# Substitutions in a nanobody designed against CheD

The target is the probable chemoreceptor glutamine deamidase CheD from a Leptospiraceae bacterium.

Target sequence: MNLPENILDVFLQPGDFYWGDSETRIRTLLGSCVSFCLWHPYLKIGGMCHYMLPSRGVRRNLENRLDGRYADEAMEMFLIEIERANTKPQEYKVKLFGGASMFSDMNLRINKQSENTDFIRLQDMGTRNIEKARQLVETFRLNVTSENLGGTRHRRLHFDLWSGNVWLKRQETNE

Starting nanobody, numbered sequentially along the chain: EVQLVESGGGVVQPGGSLRLSCVASRIIRSLPYMAWYRQTPGNQRDWLATILFADGKIYADSVKGRFTVSRDNAKNTVYLQMNSLRPEDTALYYCRDKIFGYWGQGTLVTVSS

Modelled complex:
Amino acid sequence: MNLPENILDVFLQPGDFYWGDSETRIRTLLGSCVSFCLWHPYLKIGGMCHYMLPSRGVRRNLENRLDGRYADEAMEMFLIEIERANTKPQEYKVKLFGGASMFSDMNLRINKQSENTDFIRLQDMGTRNIEKARQLVETFRLNVTSENLGGTRHRRLHFDLWSGNVWLKRQETNE
Amino acid sequence: EVQLVESGGGVVQPGGSLRLSCVASRIIRSLPYMAWYRQTPGNQRDWLATILFADGKIYADSVKGRFTVSRDNAKNTVYLQMNSLRPEDTALYYCRDKIFGYWGQGTLVTVSS
Repeated sequence: MNLPENILDVFLQPGDFYWGDSETRIRTLLGSCVSFCLWHPYLKIGGMCHYMLPSRGVRRNLENRLDGRYADEAMEMFLIEIERANTKPQEYKVKLFGGASMFSDMNLRINKQSENTDFIRLQDMGTRNIEKARQLVETFRLNVTSENLGGTRHRRLHFDLWSGNVWLKRQETNE
Repeated sequence: EVQLVESGGGVVQPGGSLRLSCVASRIIRSLPYMAWYRQTPGNQRDWLATILFADGKIYADSVKGRFTVSRDNAKNTVYLQMNSLRPEDTALYYCRDKIFGYWGQGTLVTVSS
């Protein structure tokens, strides 16, 4: 393991996006949210997102700024950095994490229905985020090299840009 | 098979305007990652503008404020609006699909008195 001497350690909150270099470690915690981890194996640059929702849907032109809470906008943030690096999306190794099915107070707050149908739909936000990730992979022909998606458990990630490795602390701390 | 066809080039006086179009074949149903380039004889192709699927737009410094890229997905078309044209804008203009790497054949723009 060749650790950089001066590591920049970044923690992503939901909706955050970060693009870094070979001296960067990016960390996050995922429930129903999904992270794309992009890494260029030669340039040792890349980044991570932490999106919460697939898209804003049909919205008026009230906001022009990108918002990393939405999968499609987080992907656009990646494409901007890819353009600035004078690279192509297919040059990056892509890893996907998250999308757990979670029971949370947000389901109860958003939909105060006693109906099973409405409750089940809110419980599938992780599934919706996974579906959007797969759509974006297909649209941009991304080179996905590994996935750890779905289930019911939170994930803690460490993404080391000097190696491209992503560590899942929740599964096994000694893996 | 995917084809990109540029059009809208021509001869224009300095200070004039042109709108270039790039129409994609039906195999490309959306144009989520498209760019415009230009080339003068003996030189490499210069990047001008990129349009992304969430309508993000990035411009080279040389054209910022004068050129505008846009998209009409219903027509599978990307546009380059060129205003305040100068003689040094004379070039062969290309669109490019940045996902698959396809180039069009180009459309010639000549800015001269």

All structures and binding effects described here, however plausible, are computed and have not been measured.

## Y33R

Y33R, in CDR1 of the nanobody, is expected to reduce affinity. In the parent sequence, the best design so far, Y33 lies against target residues L79, E83, P89 and F140 and forms a hydrogen bond with E83. Arginine could in principle pair with that glutamate, but the mutant cannot be placed reliably. A flexible, charged side chain is probably a poor replacement for a ring among these largely nonpolar neighbours. Y33 is retained.

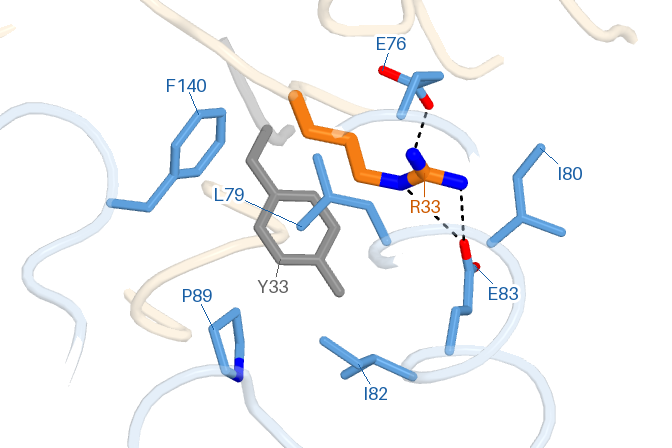
Y33R near target residues L79, E83, P89 and F140, with the old side chain in gray, the new one in orange and the target's residues in blue. Each close-up shows one of several predicted models, with close polar atoms joined by dashes; the text counts only contacts that most of the models share.

## F100E

Predicted binding is essentially unchanged by F100E in CDR3. The phenylalanine rests against R141 in a target loop, and the glutamate forms a salt bridge with the same residue. Nanobody D55 also gains a backbone hydrogen bond to target E76. The new polar interactions may simply offset the lost ring contact, and the substitution is not carried forward.

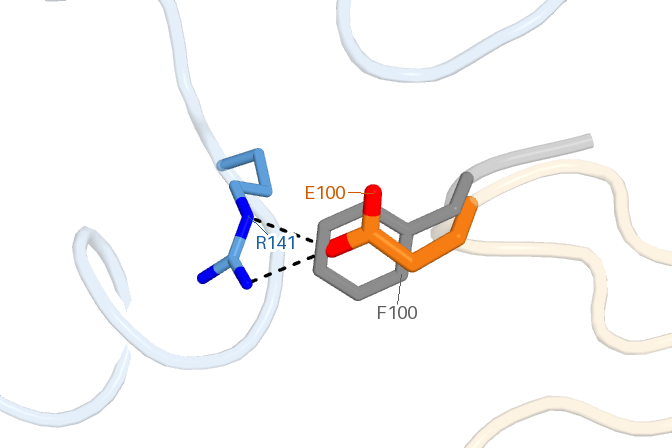
F100E beside target residue R141.

## P32I/Y33S

The CDR1 pair P32I/Y33S is strongly disfavored by the calculation. P32 only grazes target T139 and F140, whereas Y33 has substantial contact with target L79, E83, P89 and F140. No dependable binding geometry emerges for the mutant. Serine removes the ring, and replacing proline may alter the loop's shape, but the two effects cannot be separated. Neither substitution is kept.

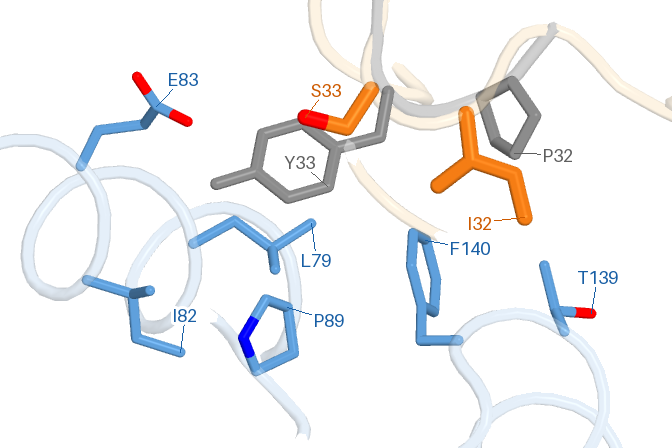
P32I/Y33S laid onto the pose of the parent sequence, near target L79, E83, P89, T139 and F140.

## L52R

L52R, in CDR2, is predicted to diminish binding sharply. L52 sits on a target helix, touching E76, L79 and I80, while the arginine mutant has no well-defined position. Although acidic residues are nearby, putting a charge against the target's leucine and isoleucine probably costs more than an ion pair could return. The parent sequence stands.

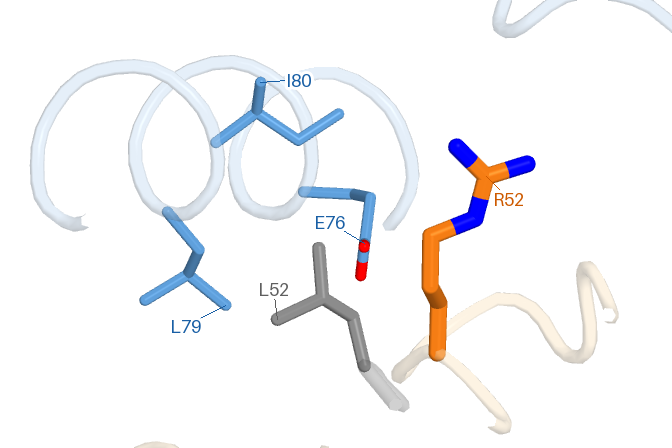
L52R with target residues E76, L79 and I80.

## Y33G

With Y33G, predicted binding is much weaker. Glycine removes the entire side chain that meets target L79, P89 and F140 and hydrogen-bonds to E83, and the modelled complex becomes uncertain. The penalty exceeds that for arginine, suggesting that bulk matters here, although added flexibility in CDR1 could also contribute. The mutant is set aside.

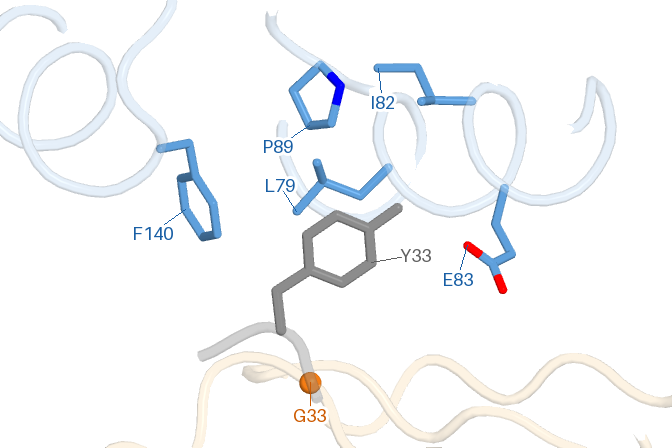
Y33G facing target L79, I82, E83, P89 and F140.

## G56L

The CDR2 substitution G56L is expected to reduce affinity greatly. G56 forms a backbone hydrogen bond with target E76, and the mutant yields no trustworthy arrangement for comparison. Leucine may be too large for a position where the loop runs so close to the helix, or it may distort the backbone. Glycine stays in the parent sequence.

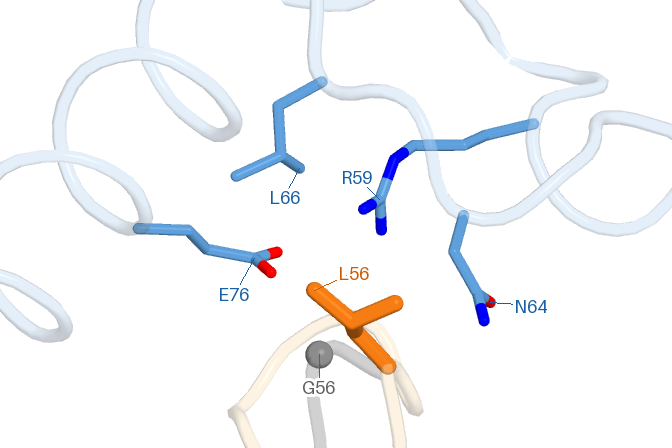
G56L near target residues R59, N64, L66 and E76.

## Y33L

The calculation disfavors Y33L. Leucine preserves hydrophobic character opposite target L79, P89 and F140, but lacks the reach and flat face of tyrosine and cannot hydrogen-bond to target E83. Its own contacts cannot be assigned with confidence. Hydrophobicity alone therefore seems insufficient at this CDR1 position, and the substitution is dropped.

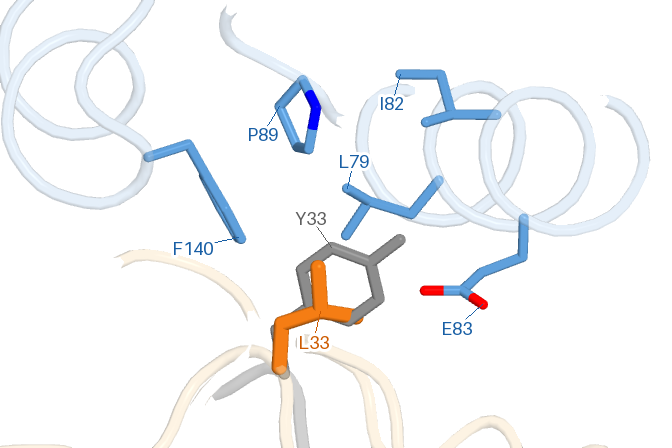
Y33L among target residues L79, I82, E83, P89 and F140.

## T50K

T50K, in CDR2, is predicted to diminish binding severely. T50 both touches target E83 and hydrogen-bonds to it. Lysine might seem a natural partner for this acid, yet no reliable complex is obtained. Nanobody K98 already forms a salt bridge with E83, so a second long cation may crowd the site while sacrificing a compact hydrogen bond. Threonine is kept.

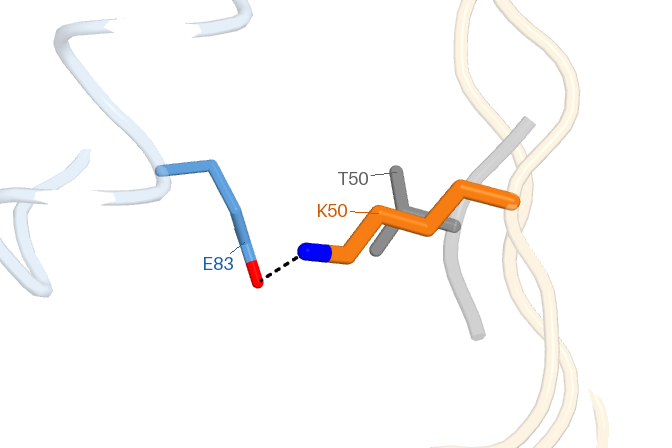
T50K next to target residue E83.

## A54N

A54N, in CDR2, leaves expected affinity about the same. Alanine contacts target E76 and hydrogen-bonds to it through the backbone. Asparagine keeps both interactions, and the mutant also shows a backbone hydrogen bond to target R60 and a bond to the main chain of target D72. These may only repay the cost of stripping water from the polar groups. The parent sequence is unchanged.

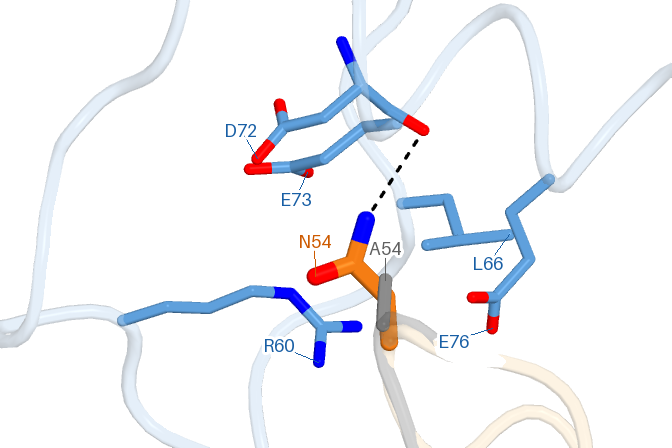
A54N with target residues R60, D72, E73 and E76.

## I28S/L52F

Together, I28S in CDR1 and L52F in CDR2 are expected to enhance affinity. Position 28 makes no persistent contact with the target as either residue. F52 keeps the leucine's contacts with target E76, L79 and I80 and extends to E83. Meanwhile, nanobody Y33 loses its packing against E83, though not its hydrogen bond, and nanobody I58 loses contact with target I80.

Broader coverage of the helix by the ring is the likelier explanation, but neither substitution is tested alone. Both enter the parent sequence.

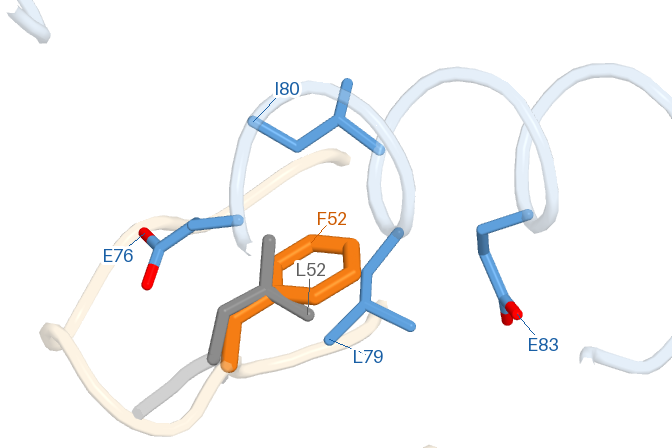
L52F against target residues E76, L79, I80 and E83.

## G56H

Predicted binding is far weaker when G56H is added to the new parent sequence. Glycine supplies a backbone hydrogen bond to target E76, whereas the histidine mutant cannot be positioned with any certainty. Histidine and leucine differ in chemistry but fare alike, which points to size as the shared problem. G56H is discarded.

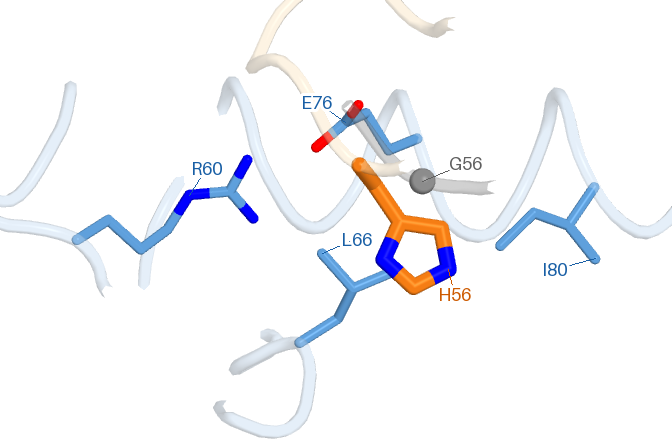
G56H near target R60, L66, E76 and I80.

## R96S

R96S, in CDR3, is disfavored by the calculation. R96 lies close to K88 in a target loop, an apparently repulsive pairing, and serine has no lasting contact with the target. The contacts do not explain why removing the like charge is unfavorable. Arginine might help support the conformation of CDR3, and it remains in the parent sequence.

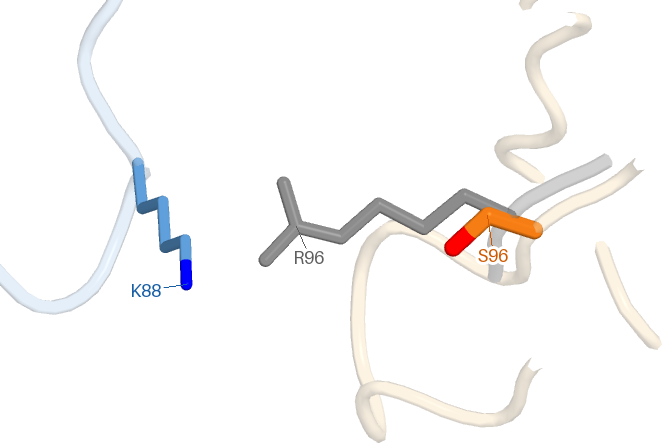
R96S and target residue K88.

## G56S

G56S is predicted to boost binding. Serine preserves the backbone hydrogen bond to target E76, adds a side-chain hydrogen bond to the same glutamate, and nestles against E76 and I80. It appears small enough to fit where leucine and histidine do not, while offering a hydroxyl to the nearby carboxylate. Poor results with large residues thus need not mean that a glycine is irreplaceable. G56S is carried forward.

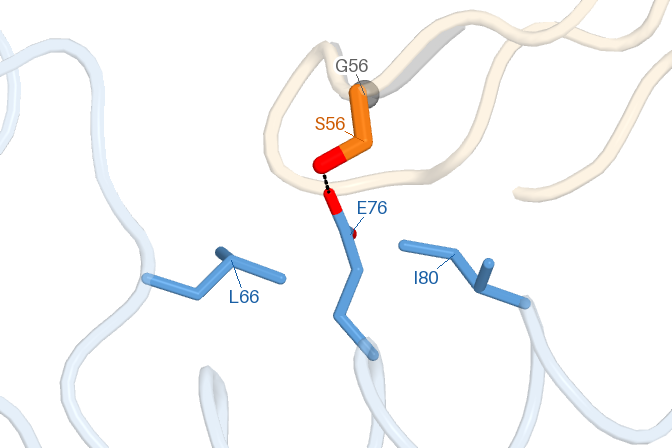
G56S beside target residues L66, E76 and I80.

## F52A/F53L

A large reduction in affinity is expected for F52A/F53L in CDR2. F52 covers target E76, L79, I80 and E83, while F53 touches target D72, M75, E76, L79 and F140 and makes a backbone hydrogen bond to E76. Without the two rings, no convincing binding mode is found. Loss of this broad packing surface is the probable cause, though the share of each substitution is unknown. Both phenylalanines are retained.

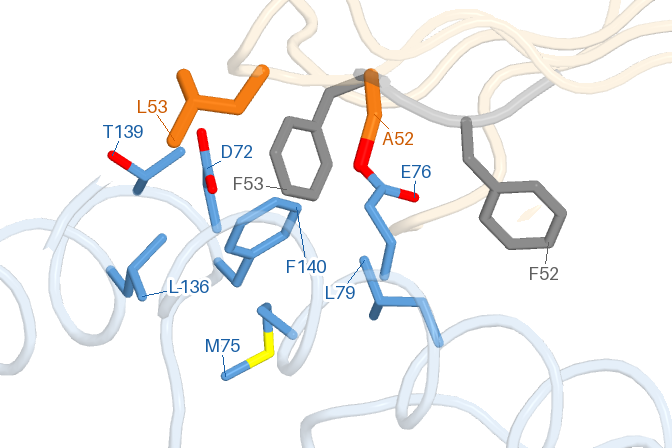
F52A/F53L with target residues D72, M75, E76, L79 and F140.

## Y33F

The calculation favors Y33F. In the current parent sequence, Y33 contacts target L79 and P89 and hydrogen-bonds to E83. Phenylalanine gives up that bond but lies against all three residues.

Alongside the arginine, glycine and leucine mutants, this suggests that the aromatic ring is the valuable part of the side chain. The hydroxyl may be dispensable because target E83 has other polar partners in nanobody T50 and K98. Y33F joins the parent sequence.

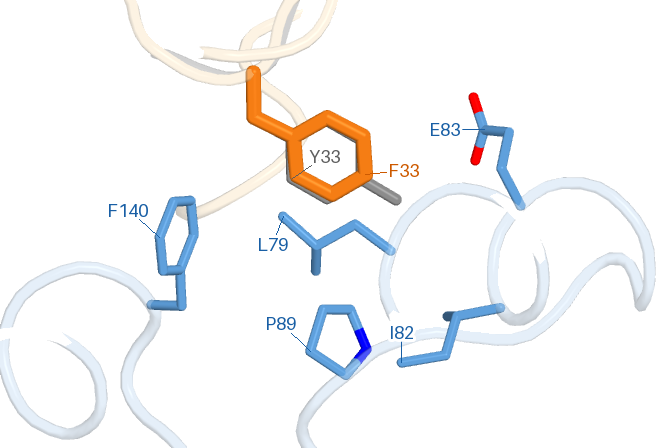
Y33F surrounded by target L79, I82, E83, P89 and F140.

## A54L

Predicted binding is stronger with A54L. In this parent sequence, alanine touches target E76 and forms backbone hydrogen bonds with target R60 and E76. Leucine loses the bond to R60, keeps both interactions with E76, and reaches target D72 and E73.

Although these helix residues are acidic, their methylene groups offer surface for nonpolar contact. That added packing may explain why leucine helps where the similarly sized asparagine, in an earlier background, makes little difference. A54L is adopted.

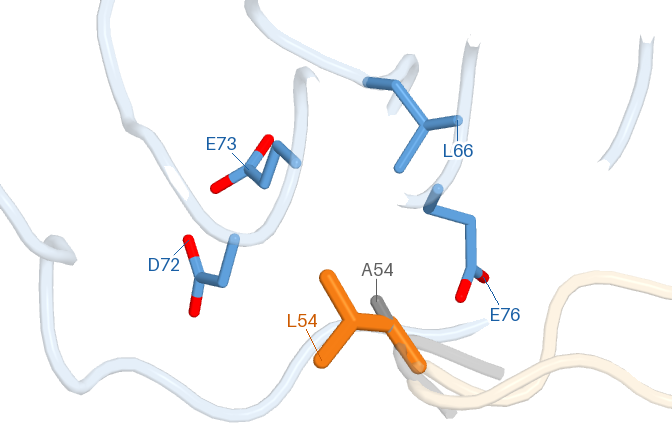
A54L alongside target residues L66, D72, E73 and E76.

## T50Y

T50Y is expected to reduce affinity substantially. Like threonine, tyrosine touches target E83 and hydrogen-bonds to it, but the surrounding interface changes. Nanobody F33 loses contact with target L79 and P89, and nanobody I58 with target E83, while nanobody P32 gains contact with target T139. The large ring appears to disturb its neighbours, consistent with the crowding inferred for lysine. The substitution is not kept.

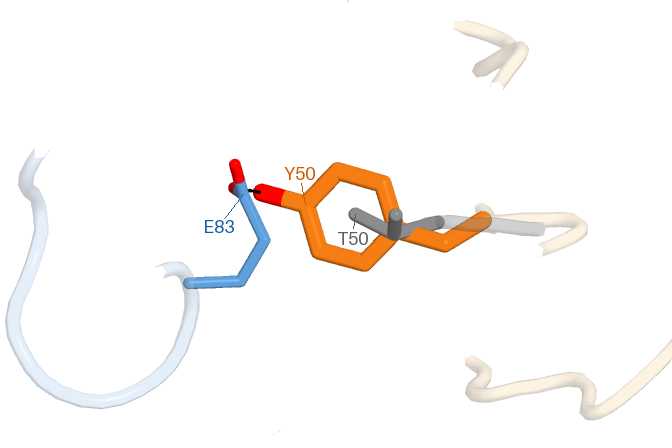
T50Y opposite target residue E83.

## Final design: I28S/Y33F/L52F/A54L/G56S

The best design overall carries I28S/Y33F/L52F/A54L/G56S. Its predicted binding is much stronger than that of the starting nanobody, and its interface is modelled with confidence.

Final sequence: EVQLVESGGGVVQPGGSLRLSCVASRISRSLPFMAWYRQTPGNQRDWLATIFFLDSKIYADSVKGRFTVSRDNAKNTVYLQMNSLRPEDTALYYCRDKIFGYWGQGTLVTVSS

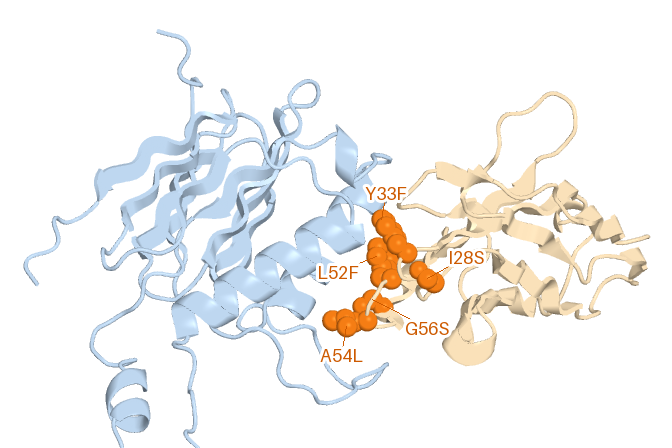
The final complex, with the target in pale blue, the nanobody in pale orange and the side chains that differ from the start as orange spheres.

The predictions favor a binder that covers the helical CheD surface from D72 to E83 with aromatic and aliphatic side chains, while supplying well-placed polar partners for target E76 and E83. CDR2 carries much of this interface. Phenylalanines are preferred at nanobody positions 52 and 53, although that evidence comes from paired substitutions, and leucine at 54 extends the contact along the helix. In CDR1, position 33 does best with an aromatic ring against target L79, E83 and P89, with phenylalanine ahead of tyrosine.

Small hydroxyl-bearing residues are favored at the apparently tight positions: nanobody T50 for target E83, and nanobody S56 for target E76. In CDR3, K98 forms a salt bridge with target E83, and I99 meets target Q90, F140 and R141, but neither is varied. Nanobody R96 is preferred over serine despite its like-charged neighbour, and position 100 accepts either phenylalanine or glutamate.

The calculations argue against long or bulky side chains at nanobody positions 50 and 56, arginine at 52, and removal of the ring at 33 or the pair of rings at 52 and 53. None of the positive charges introduced near the acidic helix improves predicted binding, so close steric fit appears a better guide on this surface than charge complementarity alone.